# A minibinder for the edge strand of Cas5/Csc1

The binder covers an exposed strand near the C-terminus of Cas5/Csc1, an archaeal type I-D CRISPR-associated protein, along with a neighbouring helix and several loops. The structures and outcomes described here are a model's predictions, plausible but untested by experiment.

Target: MYTYKLTLLSPLFYRSRQDSGASGATVTDSWIGDLAICFAINKAIGITHIPFKYTSNKPEYEDIKDIPLITSIAVPYEEPKRTRLYDVATNFMSEGYPNMPAIENSARTSMKNWLKRQGIEPGTEYTFVIAVRDNYVPPEKFTIRLGNMQETLALCEKQPGNAKSLTVNLFTLKHVFGHELVKGLEFELLERPAQQYVLAHGVDATNWLSLVAPYM

Starting binder: SIDAYFADYDDADDPDDDPAPPLDDAAVRARLEPLLAVAADLLDVRILDTRILREGDRVAALARSRGPDGSVEEYVGLMRANRSRPRLRYRPR

Folding the sequences together gives this model.
Amino acid sequence: MYTYKLTLLSPLFYRSRQDSGASGATVTDSWIGDLAICFAINKAIGITHIPFKYTSNKPEYEDIKDIPLITSIAVPYEEPKRTRLYDVATNFMSEGYPNMPAIENSARTSMKNWLKRQGIEPGTEYTFVIAVRDNYVPPEKFTIRLGNMQETLALCEKQPGNAKSLTVNLFTLKHVFGHELVKGLEFELLERPAQQYVLAHGVDATNWLSLVAPYM
Amino acid sequence: SIDAYFADYDDADDPDDDPAPPLDDAAVRARLEPLLAVAADLLDVRILDTRILREGDRVAALARSRGPDGSVEEYVGLMRANRSRPRLRYRPR
């Protein structure tokens, strides 16, 4: 198990939730999901080939089983500073609309939708851990891409020592390691749980490693 | 009293979870049921019945459930009715 610091090098935006107020802005959660980190590490380092899927911009959680690592949730060291509210011109955000030059040119002045969004300021630091299988050793220092359209660059740096308390995603544990491993854990479900995230906070790192080690 | 269920419940603010006007009992149930369904799926159990206990903004849901082996067990879901994004905290009994 390896402890990492993640530092945002540019603003982070996810469509984590939509503000129900007058702005209708998409708002980024203060934590970074393990699924996003796992696929981002795999894409950056090229550990396992995962085929591109033209019908979805999102990796399927079944593909995570082919990556020889699992991570905790990345949590910020302190309450993150948020960006200002940005106005962003978008195509309809429909998965059925390709971003072709001809469509983009014809839509730029008269057909654009304006979306408001708020992200996490660059320089925000997070901590997370990596558990590995197949004798994989993560690099000491590497960069990954996160966020919408993988536009956010982040630096990951290995830290000395071992984390003692983790936030972990039980949804990943269920789909990789089965439900028997999750029965003894307290967990939190956020409203609108259509996401692939069920968070267990304050999980002892040694216990988590023992739970995942037989399957890694 | 439901105070015992909240003994280890940390109300420390999540930056993603703002205070909100308290939900009435019908709205609490409407928000709680989908979360209980996700918990049941995670635990591979079927909810048989749910008893909801409420004291002010503190809500405890006692869910009796049946596992795949036919055993019946009860788990406790906790939430606050005065949050913009209420969360269900599952506790094994």

The binder's fourth strand pairs with target Phe187 and Leu189, and its second helix lies across their side chains. Each round makes substitutions in the parent, the best design so far, and is judged against it.

## The N-terminal loop and second helix

Round 1 puts tyrosine in place of Asp16 and glutamate in place of Pro34, and is predicted to be strongly deleterious. In the parent, Asp16 forms salt bridges with target Arg17 and Arg82 and hydrogen-bonds to target Ser30, while Pro34 has no stable contact. The variant cannot be placed reliably. Losing the carboxylate may matter, but the substitutions are not separated.

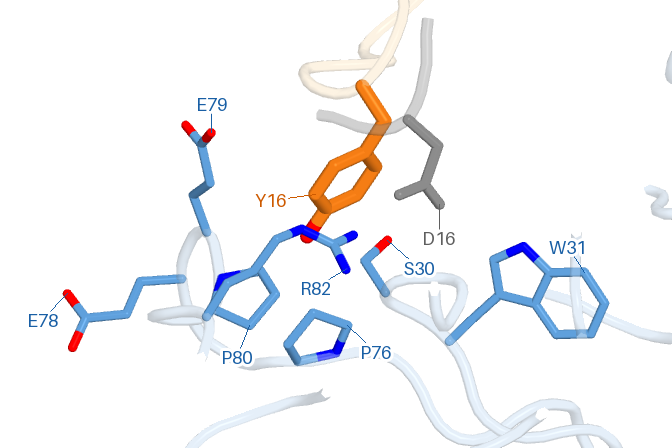
Tyrosine in place of Asp16, overlaid on the parent's pose near target Ser30, Trp31 and Arg82, with the old side chain gray, the new one orange and target residues blue. The close-ups each come from a single predicted structure, whose polar contacts are dashed; the text goes by what most predictions agree on, which may be fewer bonds.

Round 2, with tryptophan in place of Asp16 and tyrosine in place of Leu35, has a deleterious prediction. Again no dependable complex emerges. An aromatic ring cannot reproduce the aspartate's salt bridges, and tyrosine may crowd the spot where Leu35 meets target Leu189.

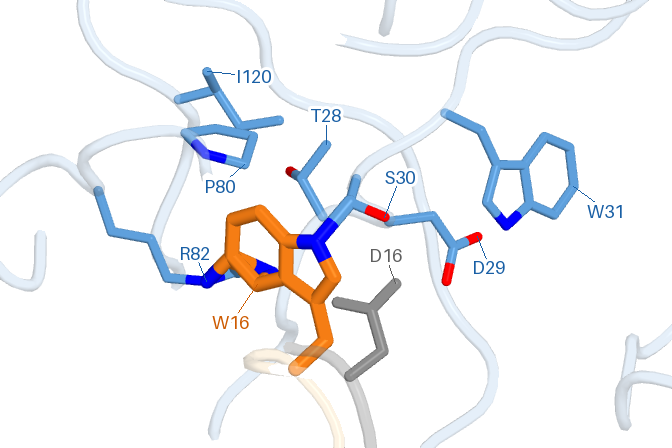
Tryptophan in place of Asp16, near target Asp29, Ser30 and Arg82.

Methionine in place of Leu43, in round 3, is predicted to be deleterious. Leu43 rests against target Phe187, whereas the variant's position is uncertain. A flexible, unbranched chain may support that ring less well. The starting design remains the parent.

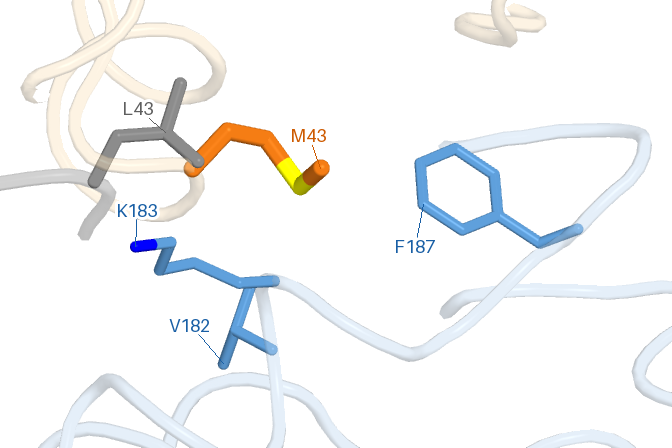
Methionine in place of Leu43, beside target Val182, Lys183 and Phe187.

## The loop before the pairing strand and the helical face

Round 4 puts glutamine in place of Arg85 and is predicted to be beneficial. The arginine lies against target Arg17, bringing positive charges together. Glutamine keeps the contact, presumably relieves the repulsion, and hydrogen-bonds to the backbone of target Gln18. Binder Asp41 also gains a hydrogen bond to target His175. This variant becomes the parent.

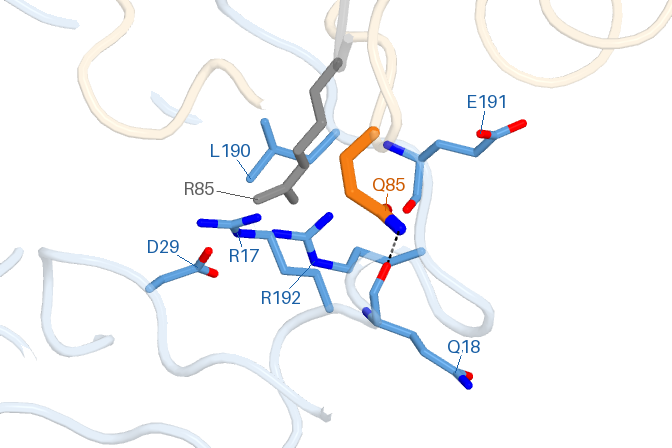
Glutamine in place of Arg85, near target Arg17, Gln18 and Glu191.

A strongly deleterious prediction follows for round 5, aspartate in place of Glu73 on the third strand. The shorter acid retains the salt bridge to target Lys183 but no longer packs against it, and binder Gln85 loses its bond to target Gln18. Reach may matter, though these changes hardly explain so large an effect.

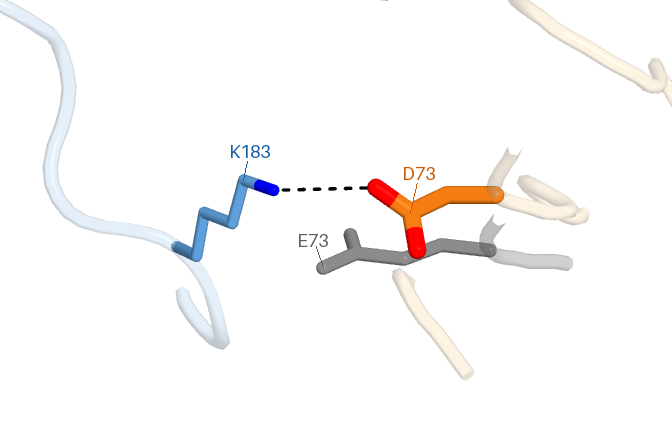
Aspartate in place of Glu73, with target Lys183.

Round 6 combines isoleucine in place of Leu35 with serine in place of Asp41, and is predicted to be highly deleterious. The parent's contacts, with target Leu189 and His175 respectively, give way to an uncertain pose. Isoleucine's β-branch may suit the helix poorly, or serine may fall short of the histidine.

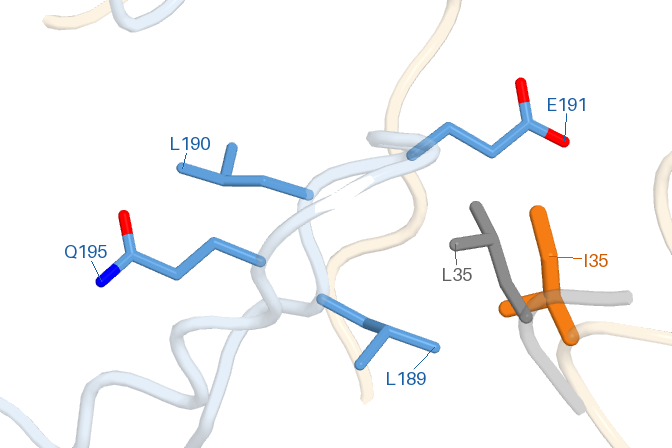
Isoleucine in place of Leu35, near target Leu189, Glu191 and Gln195.

Arginine in place of Leu42 and tryptophan in place of Tyr75 make round 7 strongly deleterious in the prediction. Leu42 nestles among target Lys174, Leu181 and Val198, while Tyr75 only grazes target Lys183. No reliable pose remains. A positive charge in a greasy site beside a lysine is a plausible cause, though tryptophan may contribute.

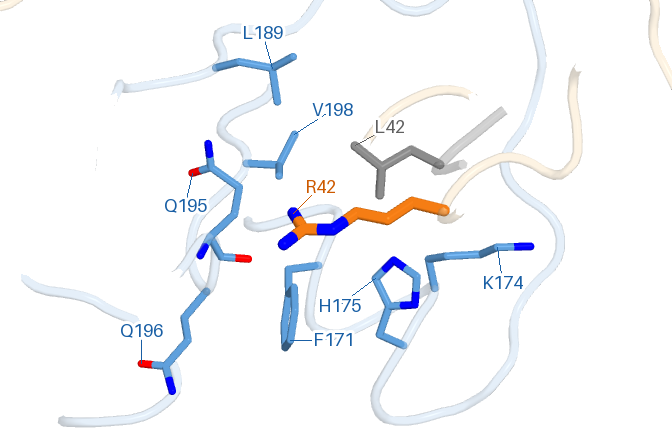
Arginine in place of Leu42, overlaid on the parent's pose near target Lys174, His175 and Val198.

Round 8, proline in place of Ser84 with leucine in place of Pro86, is predicted to be beneficial. Pro86 only brushes the target and has no amide hydrogen to donate. Leu86 packs against target Glu191 and pairs with its backbone, which probably extends the shared sheet. Pro84 makes only glancing contact where serine touched target Ser20. Binder Gln85 moves its hydrogen bond from target Gln18 to the Glu191 backbone, and binder Val38 reaches target Leu189. Both substitutions carry forward, their separate contributions unknown.

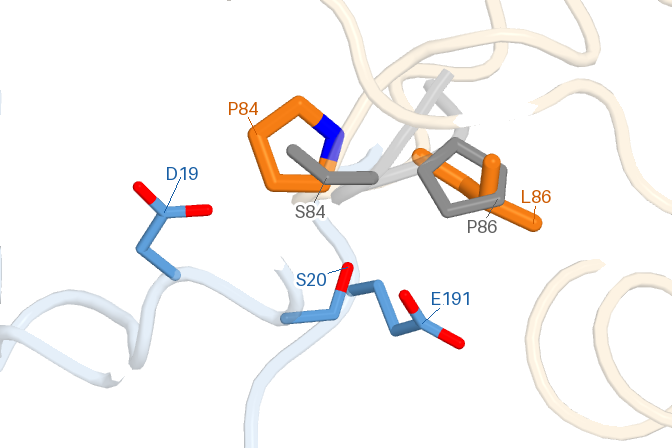
Leucine in place of Pro86 and proline in place of Ser84, with target Asp19, Ser20 and Glu191.

For round 9, glycine in place of Ala39 and histidine in place of Tyr75, the prediction is sharply deleterious. The model finds no convincing placement. Glycine removes the methyl group touching target Phe187 and may loosen the helix, but the change at lightly engaged Tyr75 could also matter.

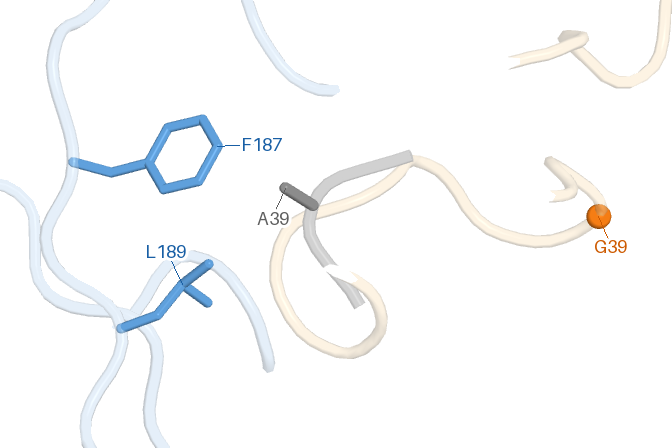
Glycine in place of Ala39, overlaid on the parent's pose beside target Phe187 and Leu189.

## The paired strands

Round 10 puts methionine in place of both Leu43 and Leu88, and is predicted to be deleterious. Met43 still touches target Phe187. Met88 keeps the backbone pairing with target Leu189 but loses the leucine's packing against it. Since Met43 also fares poorly alone, that loss need not be the whole explanation.

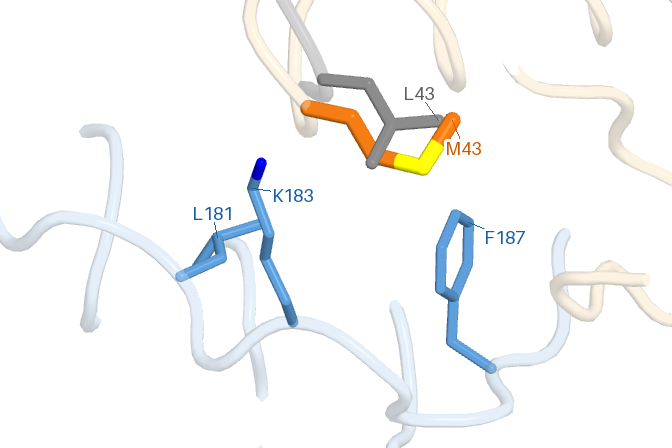
Methionine in place of Leu43, near target Leu181, Lys183 and Phe187.

Arginine in place of Gln85 and proline in place of Tyr90, in round 11, are together predicted to be deleterious. Proline cannot donate a backbone hydrogen bond, and position 90 stops pairing with target Phe187. The strand slips by two residues: binder Leu88 now pairs with target Phe187, and binder Leu86 with target Leu189. Arg85 leaves target Arg17 and Glu191 for a salt bridge with target Glu188, which apparently does not compensate.

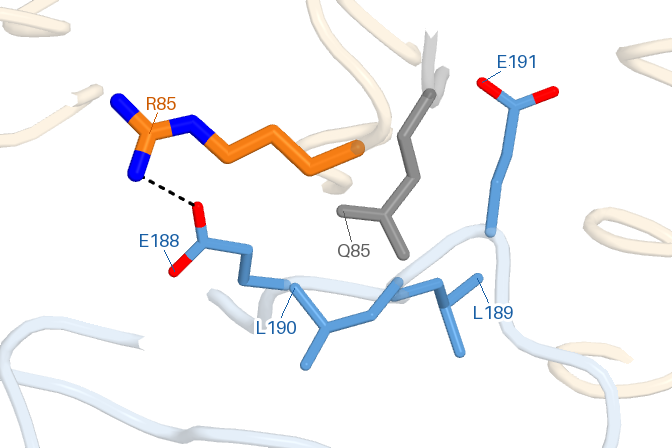
Arginine in place of Gln85 near target Glu188 and Glu191, with the parent laid onto the new pose.

Round 12 has lysine in place of Leu86, a substitution predicted to be deleterious. Lysine keeps the backbone pairing with target Glu191 and adds a salt bridge, but another hydrogen bond to that residue disappears, as does the one from binder Gln85. The ion pair seems worth less than the geometry it disturbs.

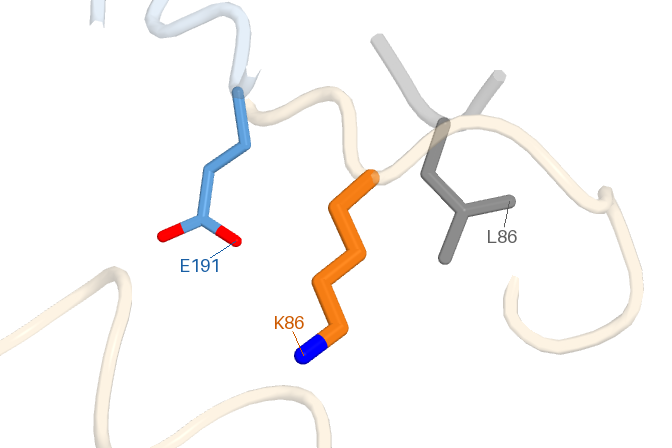
Lysine in place of Leu86, with target Glu191.

## The hydrophobic patch around target Phe187

Leucine in place of Ala39 is predicted to be strongly deleterious in round 13. It still touches target Phe187, but the binder shifts and its Gln85 loses contact with target Glu191. The space between helix and ring appears too tight for leucine.

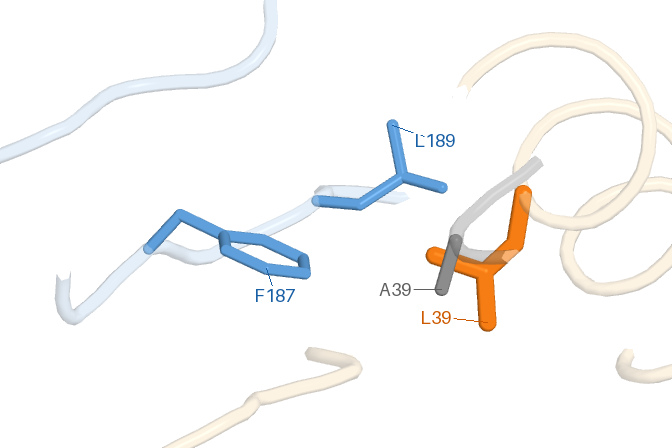
Leucine in place of Ala39, beside target Phe187 and Leu189.

Round 14 brings arginine in place of Ala39 and glutamine in place of Arg91, with a strongly deleterious prediction. The binder has no trustworthy pose. Arginine would bring bulk and charge against target Phe187, while glutamine removes a positive charge that lies against target Glu186. Either could be costly.

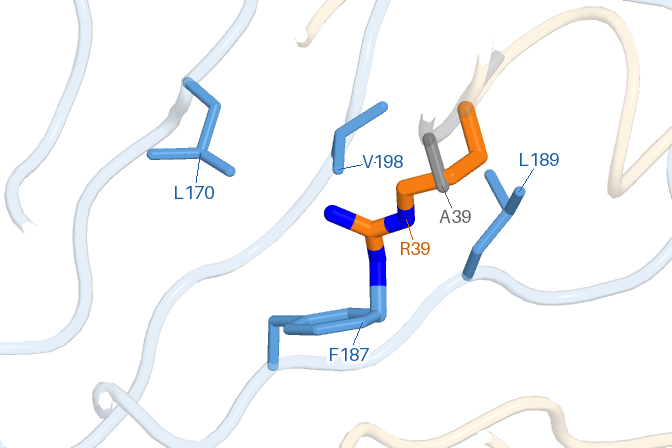
Arginine in place of Ala39, among target Leu170, Phe187, Leu189 and Val198.

Round 15, with phenylalanine in place of Leu43 and methionine in place of Tyr90, is predicted to be beneficial. Both positions keep their contact with target Phe187. Phe43 additionally reaches target Leu181, while Met90 preserves the backbone pairing and reaches target Leu189. Binder Tyr75 now meets Phe187 too, and binder Asp44 gains a salt bridge to target Lys174. The pair seems to fill the patch more completely, and both substitutions pass into the parent.

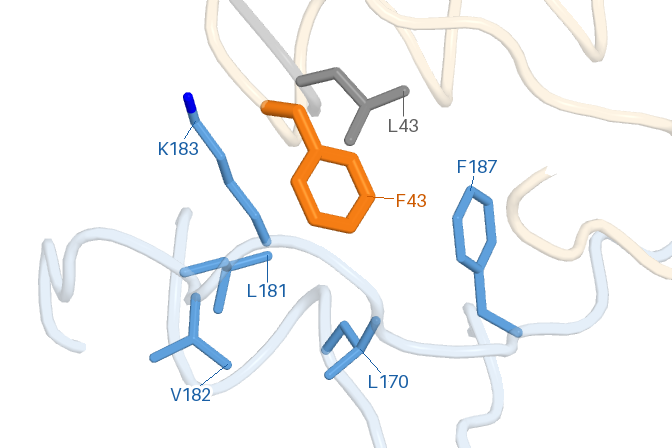
Phenylalanine in place of Leu43, near target Leu170, Leu181 and Phe187.

With asparagine in place of Ala39 and valine in place of Met90, round 16 is predicted to be highly deleterious. Val90 keeps methionine's partners, but Asn39 touches only target Phe187, where alanine also meets target Leu189. Binder Tyr75 loses its contact with Phe187. A polar amide may suit this patch poorly, although valine's shorter reach could share the blame.

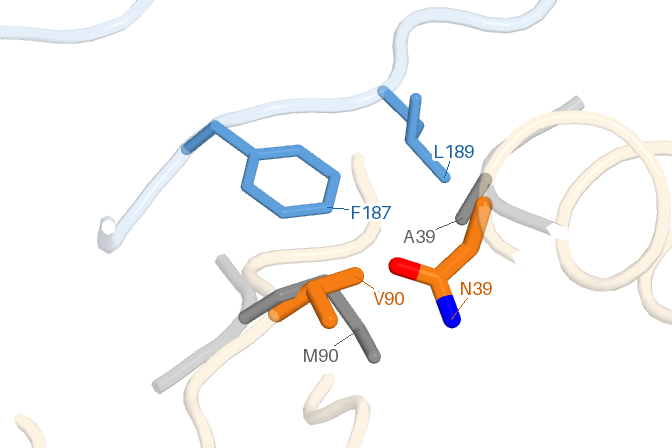
Valine in place of Met90 and asparagine in place of Ala39, with target Phe187 and Leu189.

Glycine in place of Leu42, in round 17, is predicted to be strongly deleterious. Leucine contacts target Leu170, Lys174, Leu181 and Val198, and without it the binder has no settled placement. Glycine probably leaves this site empty and weakens the helix.

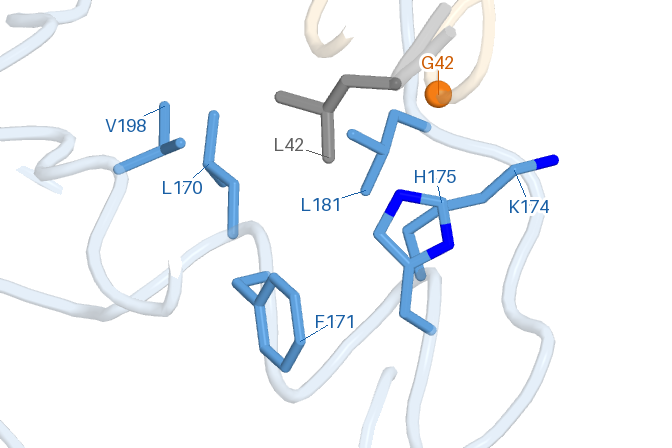
Glycine in place of Leu42, overlaid on the parent's pose near target Leu170, Lys174, Leu181 and Val198.

## What the target asks of a binder

The best design comes from round 15 and carries Phe43, Pro84, Gln85, Leu86 and Met90. Its modelled interface is confident, and it is predicted to be a large improvement on the start.

Final binder: SIDAYFADYDDADDPDDDPAPPLDDAAVRARLEPLLAVAADLFDVRILDTRILREGDRVAALARSRGPDGSVEEYVGLMRANRPQLRLRMRPR

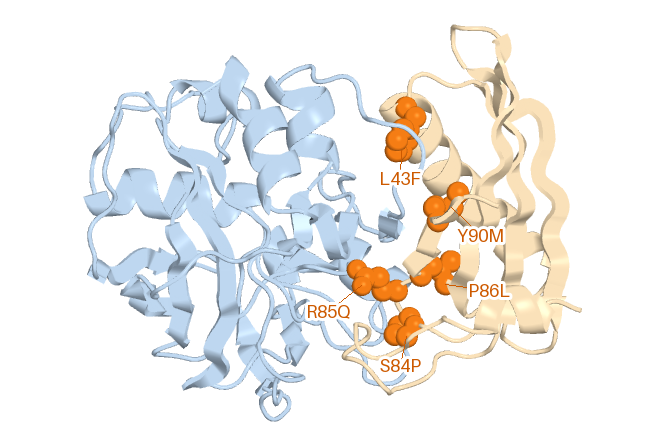
The final complex, with the target pale blue, the binder pale orange and side chains that differ from the start shown as orange spheres.

The predictions favor a strand whose positions 86, 88 and 90 pair with the backbones of target Glu191, Leu189 and Phe187. Leucine, leucine and methionine suit those positions, and proline is best kept out of them.

Over the hydrophobic patch, they favor alanine at binder position 39, leucine at 42 and, together with Met90, phenylalanine at 43. Leucine at 35 is worth keeping, though it is never changed alone. Around the rim, they favor neutral glutamine at 85 beside target Arg17, glutamate at 73 for target Lys183, and the aspartates at 41 and 44 facing target His175 and Lys174.

The modelled results argue against bulk at 39, methionine at 43, glycine or charge in the helix's hydrophobic contacts, and salt bridges gained at the expense of backbone hydrogen bonds.